# Substitutions in a nanobody against a Hyphomonas BON domain-containing protein

Target sequence: MSVWFPFGFEQSRAAHDAAKRLRQAFPSLKIDLHDGRIEISGIAPEEEAAILREAADTMIACRKGLAEAA

Starting nanobody: EVQLVESGGGLVQPGGSLRLSCAASRFTLSNYYSYWVRQAPGKGLEWVSEIDAKGGNTKYPDSVKGRFTISRDNAKNTLYLQMNSLRPEDTAVYYCAARLRYYSSSGYVNIYYRGQGTLVTVSS

The two are predicted to dock like this:
Amino acid sequence: MSVWFPFGFEQSRAAHDAAKRLRQAFPSLKIDLHDGRIEISGIAPEEEAAILREAADTMIACRKGLAEAA
Amino acid sequence: EVQLVESGGGLVQPGGSLRLSCAASRFTLSNYYSYWVRQAPGKGLEWVSEIDAKGGNTKYPDSVKGRFTISRDNAKNTLYLQMNSLRPEDTAVYYCAARLRYYSSSGYVNIYYRGQGTLVTVSS
């Protein structure tokens, strides 16, 4: 099962940071950066809720860190 | 587990029509924005339709406007794409997608679930 996390142009750095952190946390997942989105593939059904929660929290944290740096 | 399952793809001649279906399980489509997207061989992803959560508003890019129609049957929890006047350049794998919002104490993110896709080939 695959999911996409969209990001705006102003969120590109946050998206790269999030992808890096997710690759470190879940080395078995395929994490691809595309224009305007992060795609996560290879999610096992039993891990779905935990992976999506961690991915969402990571995106939010990276966005917050970017705003604070500004 | 949340599932989106596309069906209805196939081979069709130019000028023909197809109707794609996307059956959803473990969530209610009418609570979310829903989409059809496509990926042609060797190309990036292209959004081809959007329907809002309540089904009142639909959007299409110029490349398909007037030819494609998105709809949803809430009783069957199923999304549809009616494709008319098909052209060879419509050849692609078509995915349905649903936008889910995930909330935390400090914000939210949009998550798009997608299915496995269904292949549409438009060729004589």
């Amino acid at each position: 099962m695959s999911v996409w996390f969209p990001f705006g142009f102003e969120q590109s750095r946050a998206a790269h940071d999030a992808a890096k952190r997710l690759r470190q946390a879940f080395p078995s997942l395929k994490i691809d950066l595309h224009d305007g989105r992060i795609e996560i593939s290879g999610i096992a059904p039993e891990e779905e809720a935990a992976i999506l929660r961690e991915a969402a929290d990571t995106m939010i944290a990276c966005r917050k860190g970017l705003a604070e740096a500004a | 587990e949340v599932q989106l399952v596309e069906s209805g793809g196939g081979l069709v001649q130019p000028g023909g029509s197809l109707r794609l279906s996307c059956a959803a399980s473990r969530f209610t489509l009418s609570n979310y924005y829903s989409y059809w997207v496509r990926q042609a061989p060797g190309k990036g992803l292209e959004w081809v339709s959007e329907i809002d959560a309540k089904g009142g508003n639909t959007k299409y890019p110029d490349s398909v406007k007037g030819r494609f129609t998105i709809s949803r049957d809430n009783a069957k929890n199923t999304l549809y794409l009616q494709m008319n006047s098909l052209r060879p350049e419509d050849t692609a794998v078509y995915y349905c997608a649903a936008r889910l919002r995930y909330y935390s104490s400090s914000g939210y993110v949009n998550i798009y679930y997608r299915g496995q896709g269904t292949l549409v080939t438009v060729s004589s």

The site on this BON domain-containing protein combines a strand, M1 to P6, with a helical face that includes E48, L52, A56 and I60. The nanobody's third complementarity-determining region (CDR3) pairs with the strand and reaches across to the helix, while its framework residues V37, L45, W47 and R114 gather around target W4.

The structures and binding effects described here may be plausible, but all are computed rather than measured. Numbering is sequential along each chain and follows no antibody scheme. Every substitution lies in the nanobody's CDR3. Each candidate is compared with the working design, the best so far, which is initially the starting nanobody.

## S104→M, Y112→W, Y113→W

Problem. S104 grazes target D57 and I60. Y112 pairs backbones with target W4 and rests against W4 and P6. Y113 covers target M1, V3 and L52 and hydrogen-bonds to E48. Do larger side chains help?

Solution. Predicted affinity falls, and no reliable binding geometry emerges. The tryptophans may crowd the strand, though the three effects cannot be separated.

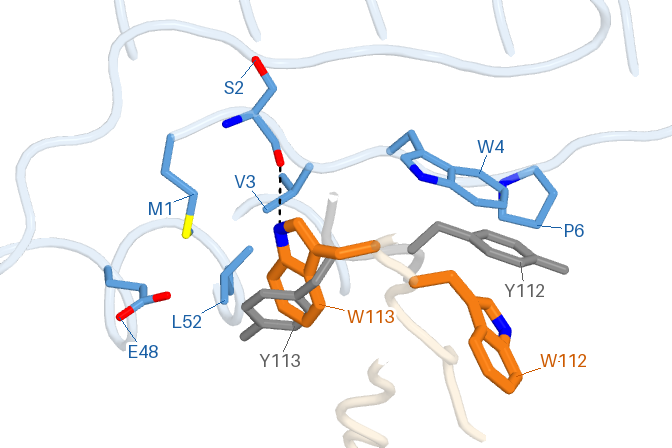
Y113→W and Y112→W near target M1, V3, W4 and E48, with old side chains gray, new ones orange and target residues blue. Throughout, dashed lines are the polar contacts of just the one model drawn; only those that persist from model to model count as bonds in the text.

## N110→Y, I111→A

Problem. N110 contacts target P6, and I111 lies against target V3 and F5. What happens when one grows and the other shrinks?

Solution. Predicted binding is reduced, and the complex is uncertain. Alanine probably leaves the hydrophobic surface of target V3 and F5 poorly covered.

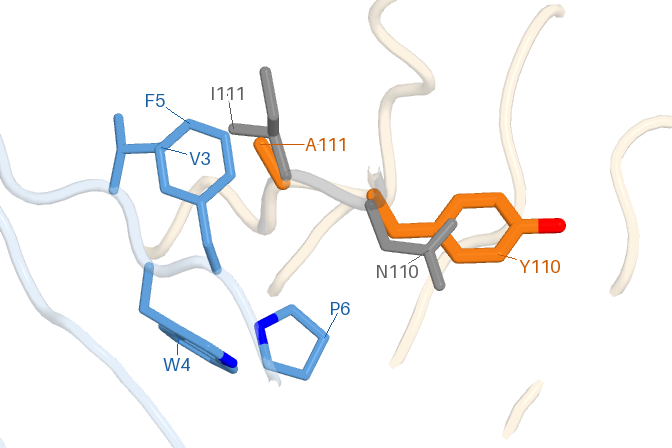
I111→A and N110→Y beside target V3, W4, F5 and P6.

## Y102→F, I111→W, Y112→E

Problem. Y102 leans on target R53 and A56, while I111 and Y112 span target V3 to P6. How do a lost hydroxyl, a bulky ring and an acid fare together?

Solution. The candidate is inferior by the score and cannot be placed with confidence. Tryptophan may be too large at 111, but no contacts are available to confirm this.

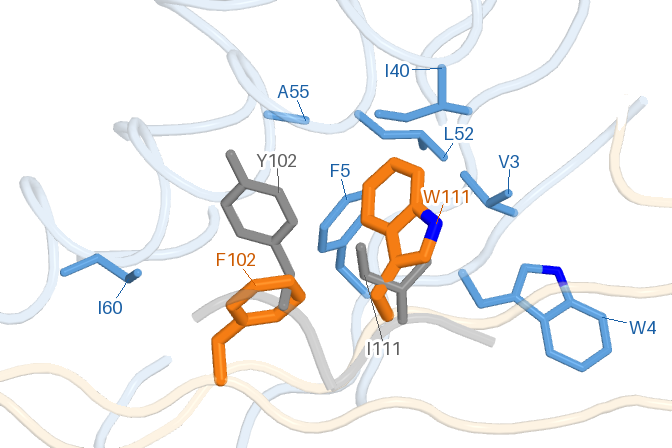
Y102→F and I111→W overlaid on the working design's pose, near target V3, F5 and L52.

## G107→S, Y113→H

Problem. G107 brushes target I60, and Y113 meets target M1, V3, E48 and L52. Do serine and histidine suit these places?

Solution. The pair is expected to reduce affinity, and the binding geometry is unresolved. Serine could restrict the loop, or the polar histidine could suit the hydrophobic patch less well.

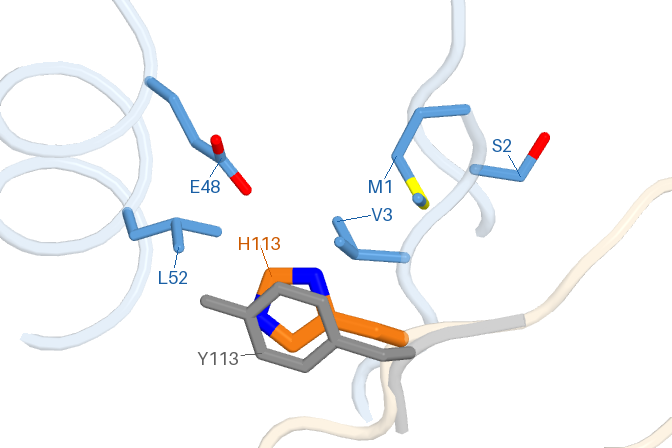
Y113→H among target M1, V3, E48 and L52.

## N110→S, Y113→F

Problem. N110 touches target P6, and Y113 hydrogen-bonds to target E48. What follows from trimming both?

Solution. Predicted affinity falls, with no dependable model of the complex. Phenylalanine lacks the hydrogen-bonding hydroxyl and serine has less reach, but neither can be singled out as the cause.

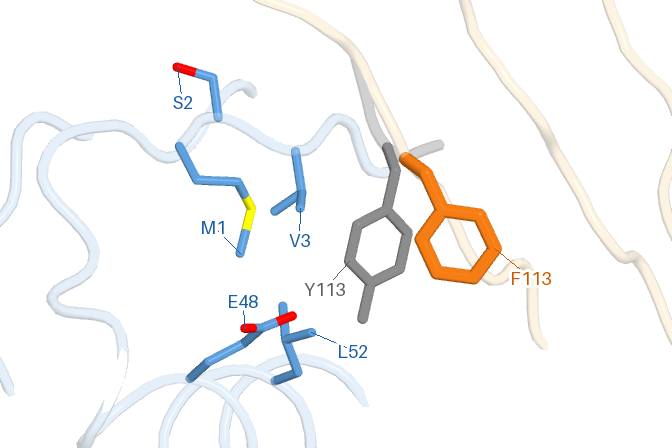
Y113→F superimposed on the working design's pose, near target M1, E48 and L52.

## Y102→H, S106→G, I111→V

Problem. Y102 contacts target R53 and A56, S106 skims target I60, and I111 meets target V3 and F5. How do three smaller residues compare?

Solution. They are inferior by the score, and their placement is doubtful. Reduced hydrophobic coverage and a more flexible loop are both possible reasons.

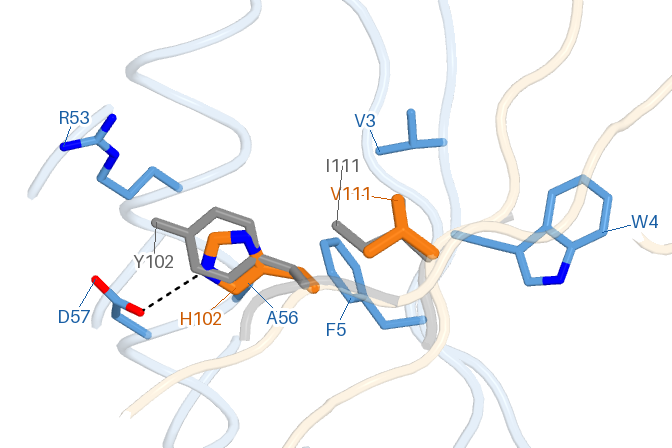
Y102→H and I111→V with target V3, F5, R53 and A56.

## Y102→D, N110→L

Problem. Y102 sits against target R53 and A56, and N110 against target P6. What do an acid near the arginine and a leucine near the proline do?

Solution. Predicted binding is reduced, and no convincing complex forms in the model. Any attraction to target R53 may fail to repay the loss of nonpolar surface at 102. The starting nanobody is still the working design.

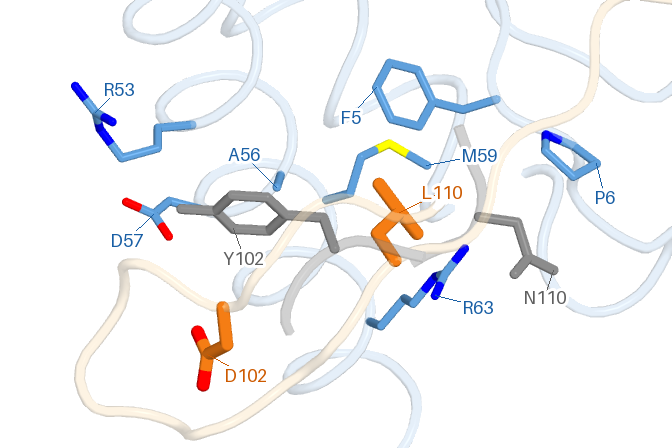
N110→L and Y102→D near target P6, R53, A56 and D57.

## S106→D, I111→Y

Problem. S106 only just reaches target I60, while I111 rests on target V3 and F5. What is the effect of adding a charge and a ring?

Solution. Predicted affinity rises, and this candidate becomes the working design. D106 forms a salt bridge with target K64, and Y111 extends to target L52 while keeping V3 and F5. Charge pairing, broader hydrophobic contact or both could account for the gain.

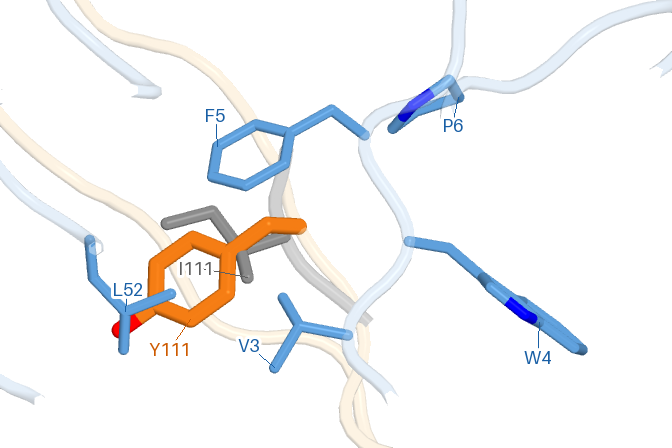
I111→Y beside target V3, F5 and L52.

## N110→Y, Y111→I

Problem. N110 now lightly touches target F5 and P6, and Y111 covers target V3, F5 and L52. Does it matter which position holds the tyrosine?

Solution. The exchange is expected to reduce affinity. Y110 merely grazes target W4, F5 and P6. I111 loses target L52, although Y102 picks it up. The ring seems to find little useful surface at 110.

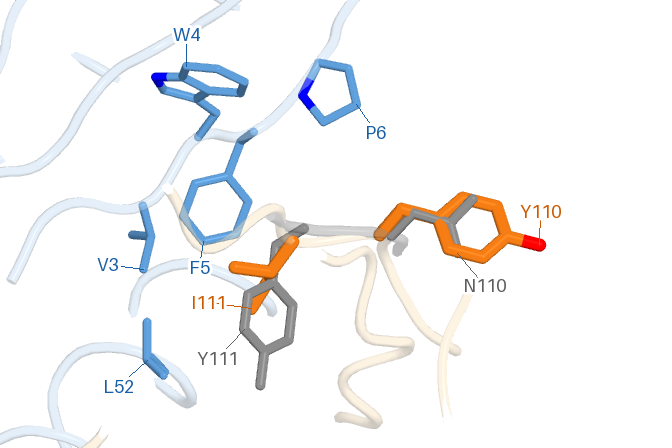
Y111→I and N110→Y with target V3 to P6 and L52.

## D106→S, Y111→A

Problem. D106 pairs with target K64, and Y111 contacts target V3, F5 and L52. What happens with small, neutral replacements?

Solution. Predicted affinity falls sharply, leaving no trustworthy pose. Serine cannot make the salt bridge. This sequence also differs from the starting nanobody only by alanine at 111, which suggests that the position needs more than a methyl group.

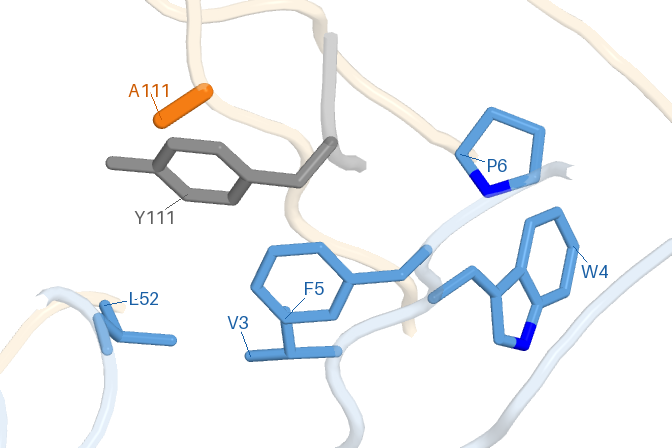
Y111→A laid over the working design's pose, near target V3, F5 and L52.

## Y111→L, Y112→A

Problem. Y111 faces target V3, F5 and L52, while Y112 faces target W4 and P6. Can aliphatic side chains take their places?

Solution. The candidate is far inferior by the score, and its orientation is uncertain. Leucine may fit differently and alanine offers little contact, so the strand pairing could lose support from both sides.

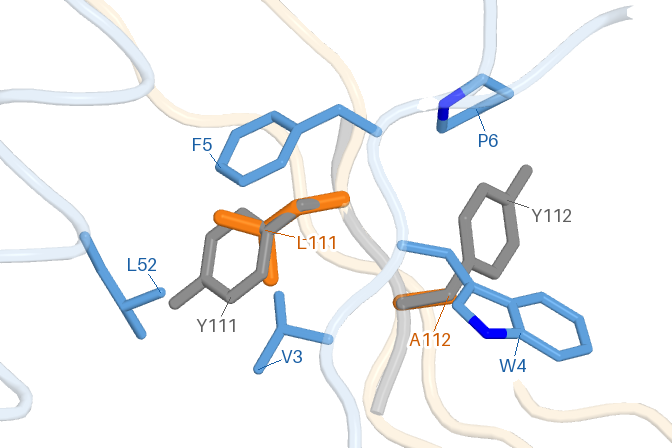
Y111→L and Y112→A along target V3 to P6, with L52.

## S104→R, Y108→F, Y111→T

Problem. S104 brushes target D57 and I60, Y108 has a backbone hydrogen bond to target R63, and Y111 covers target V3, F5 and L52. How does this combination fare?

Solution. Predicted binding is greatly reduced, with no credible arrangement to inspect. Small, polar threonine is a plausible mismatch for the hydrophobic patch, though the other substitutions may contribute.

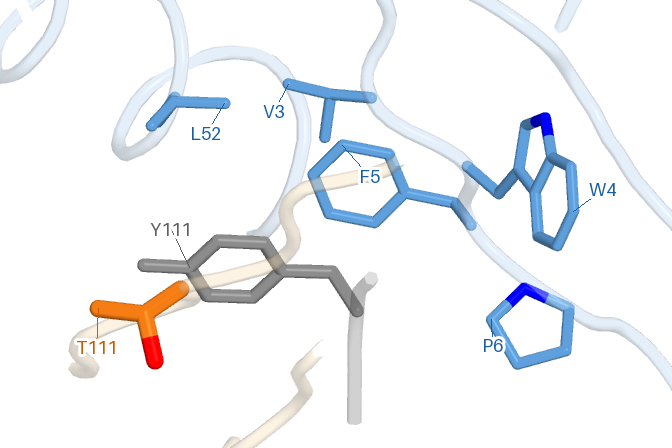
Y111→T overlaid on the working design's pose, beside target V3, F5 and L52.

## Y111→I, Y113→V

Problem. Both tyrosines contact target V3 and L52. Y111 also meets target F5, while Y113 meets target M1 and hydrogen-bonds to E48. What do two β-branched residues do here?

Solution. They are expected to enhance affinity, and both enter the working design. I111 holds target V3, F5 and L52, whereas V113 keeps only target M1. Nanobody V2 gains a backbone hydrogen bond to target E48 and Y102 reaches target L52, while R114 loses a hydrogen bond to target S2.

β-branched residues favor extended strands, and removing the rings may let neighbors settle closer. Neither substitution can be credited alone.

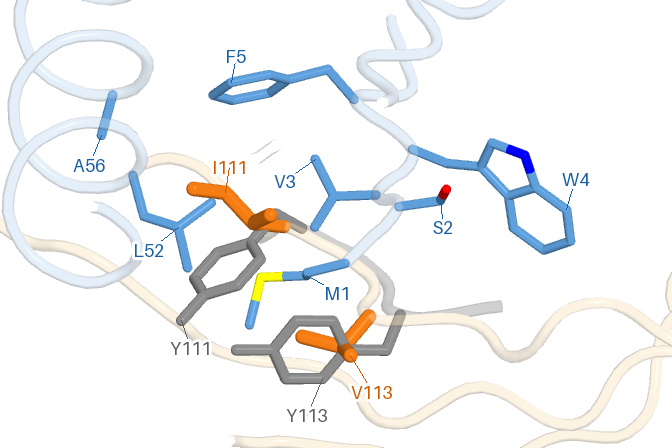
Y111→I and Y113→V near target M1, V3, F5 and L52.

## Y102→I, V113→Y

Problem. Y102 lies along target L52, R53 and A56, and V113 touches target M1. What results from removing one ring and restoring another?

Solution. Predicted affinity falls steeply. Y113 regains target V3, L52 and the E48 hydrogen bond, but nanobody V2 loses its own bond to that glutamate. I102 keeps target L52 and A56 without R53. These exchanges do not readily explain so large a drop.

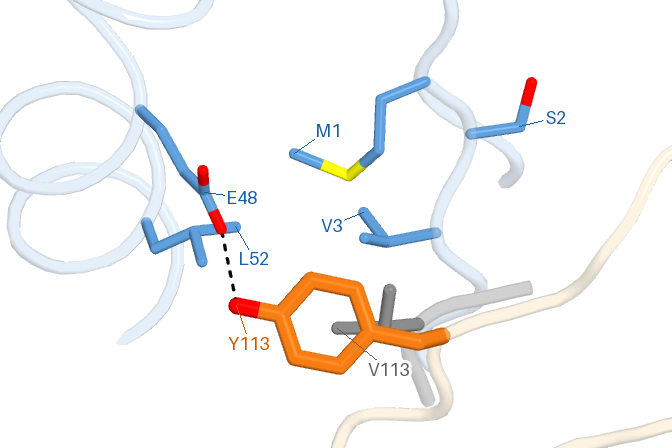
V113→Y among target M1, V3, E48 and L52.

## S104→G, I111→N

Problem. S104 scarcely reaches target I60, and I111 sits against target V3, F5 and L52. How are glycine and an amide received?

Solution. Predicted binding is much reduced, and the nanobody has no well-defined placement. Burying asparagine among nonpolar side chains probably leaves its hydrogen-bonding groups unsatisfied, and glycine may loosen the loop.

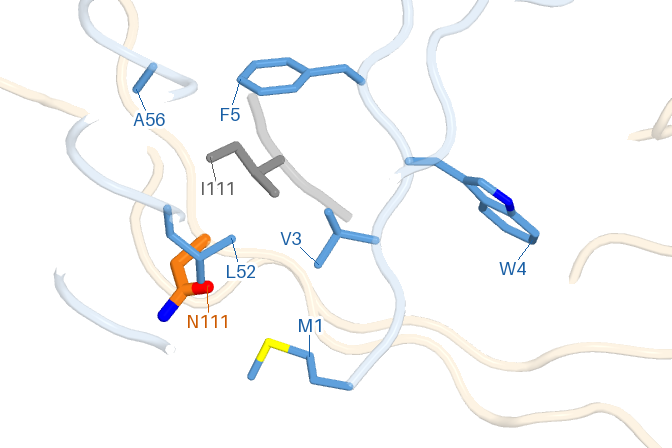
I111→N superimposed on the working design's pose, near target V3, F5 and L52.

## Y102→I, Y112→D, V113→Y

Problem. Y102 contacts target L52, R53 and A56, and V113 contacts target M1. Y112 pairs with the target W4 backbone and touches W4 and P6. What happens when aspartate accompanies the two substitutions tried together earlier?

Solution. The candidate is superior by the score, and all three substitutions are carried forward. D112 preserves the backbone bond and both contacts. I102 meets target L52 and A56, and Y113 covers target M1, V3 and L52 without bonding to E48.

Nanobody L45 gains contact and a backbone hydrogen bond with target D35. Against that, nanobody V2 loses target M1 and E48, D106 no longer rests against target K64, and nanobody E1 approaches the like-charged target E48.

Only Y112→D separates this candidate from the far inferior Y102→I, V113→Y pair, so aspartate makes the difference in this background. Its short side chain may allow the framework to shift toward target D35.

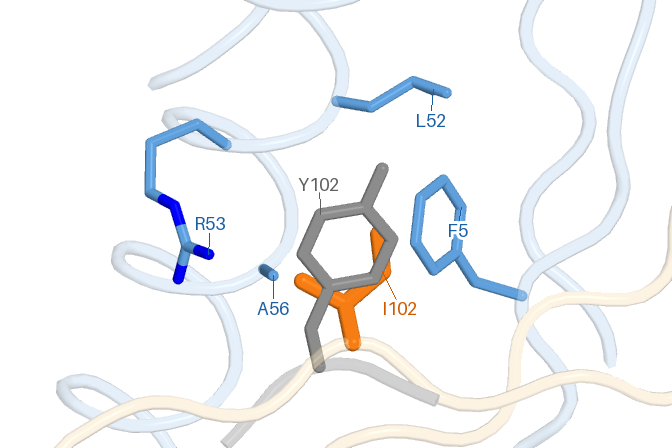
Y102→I beside target F5, L52, R53 and A56.

## G107→F, D112→H

Problem. G107 skims target I60, while D112 pairs with target W4 and touches P6. How do rings at both positions fare?

Solution. They are expected to reduce affinity greatly, and the model offers no reliable complex. Phenylalanine may disturb a turn that relies on glycine, or histidine may undo the fit that aspartate allows.

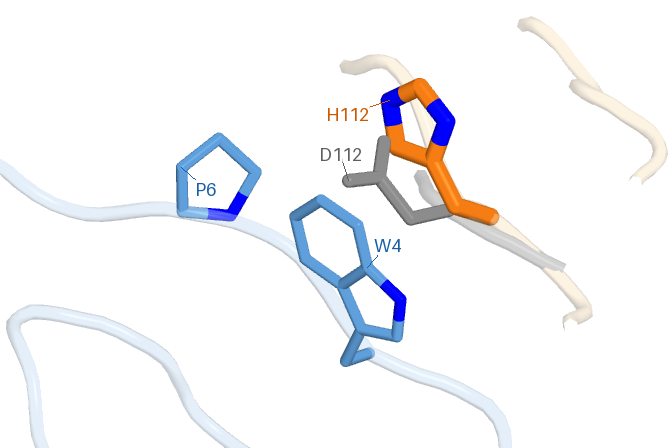
D112→H next to target W4 and P6.

## N110→Y, D112→M

Problem. N110 and D112 both contact target P6, and D112 also engages target W4. Do more hydrophobic side chains suit this spot?

Solution. Predicted affinity falls a long way. M112 keeps the backbone bond and contact with target W4 but loses P6, and Y110 only brushes the strand. Nanobody L45 loses target D35, and Y95 loses target W4.

These losses apparently outweigh a new contact from nanobody E1 to target P45 and hydrogen bonds from Y113 to target E48 and from R114 to target S2. The working design stands.

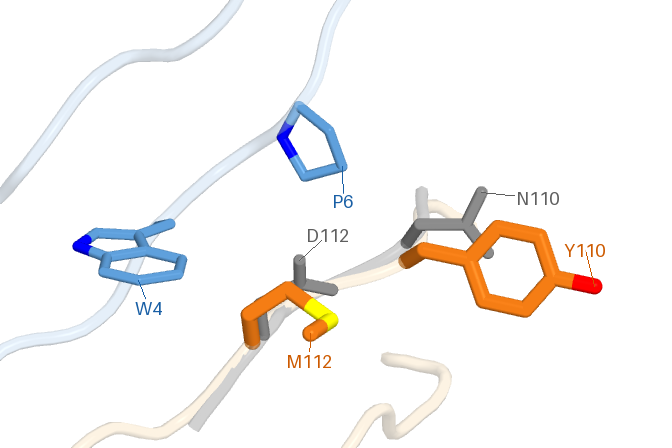
D112→M and N110→Y beside target W4 and P6.

## The design with Y102→I, S106→D and Y112→D

The best design overall carries these three net substitutions. Its predicted binding is greatly improved over the start, and its interface is modelled with confidence.

Final nanobody: EVQLVESGGGLVQPGGSLRLSCAASRFTLSNYYSYWVRQAPGKGLEWVSEIDAKGGNTKYPDSVKGRFTISRDNAKNTLYLQMNSLRPEDTAVYYCAARLRIYSSDGYVNIDYRGQGTLVTVSS

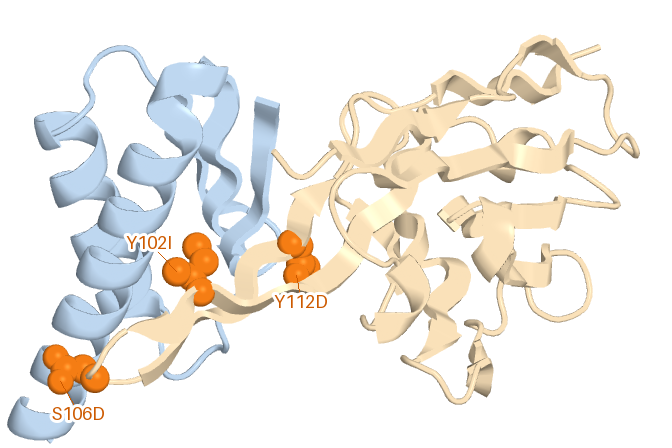
The whole final complex, with the target pale blue, the nanobody pale orange and the side chains that differ from the start as orange spheres.

## What this target wants from a binder

The predictions favor a CDR3 that pairs backbones with target W4 through position 112 and covers the hydrophobic surface between strand and helix. Position 111 is best served by isoleucine or tyrosine against target V3, F5 and L52, supported by V109 on target F5, A56 and I60. Around target W4, the models retain nanobody V37, L45, Y95 and R114, the last also forming a salt bridge with target E39.

Positions 102, 112 and 113 are best chosen together. With tyrosine at 112, the predictions prefer Y102 and V113, yet the most favored combination is I102, D112 and Y113. Aspartate at 106 can pair with target K64, although its separate benefit is unproven.

The predictions discourage small or strongly polar residues at 111, and candidates with leucine or tryptophan there also fare poorly. So do all that replace S104, G107 or N110, or put tryptophan, glutamate, alanine, histidine or methionine at 112. Because those substitutions come with others, they are cautions rather than firm rules.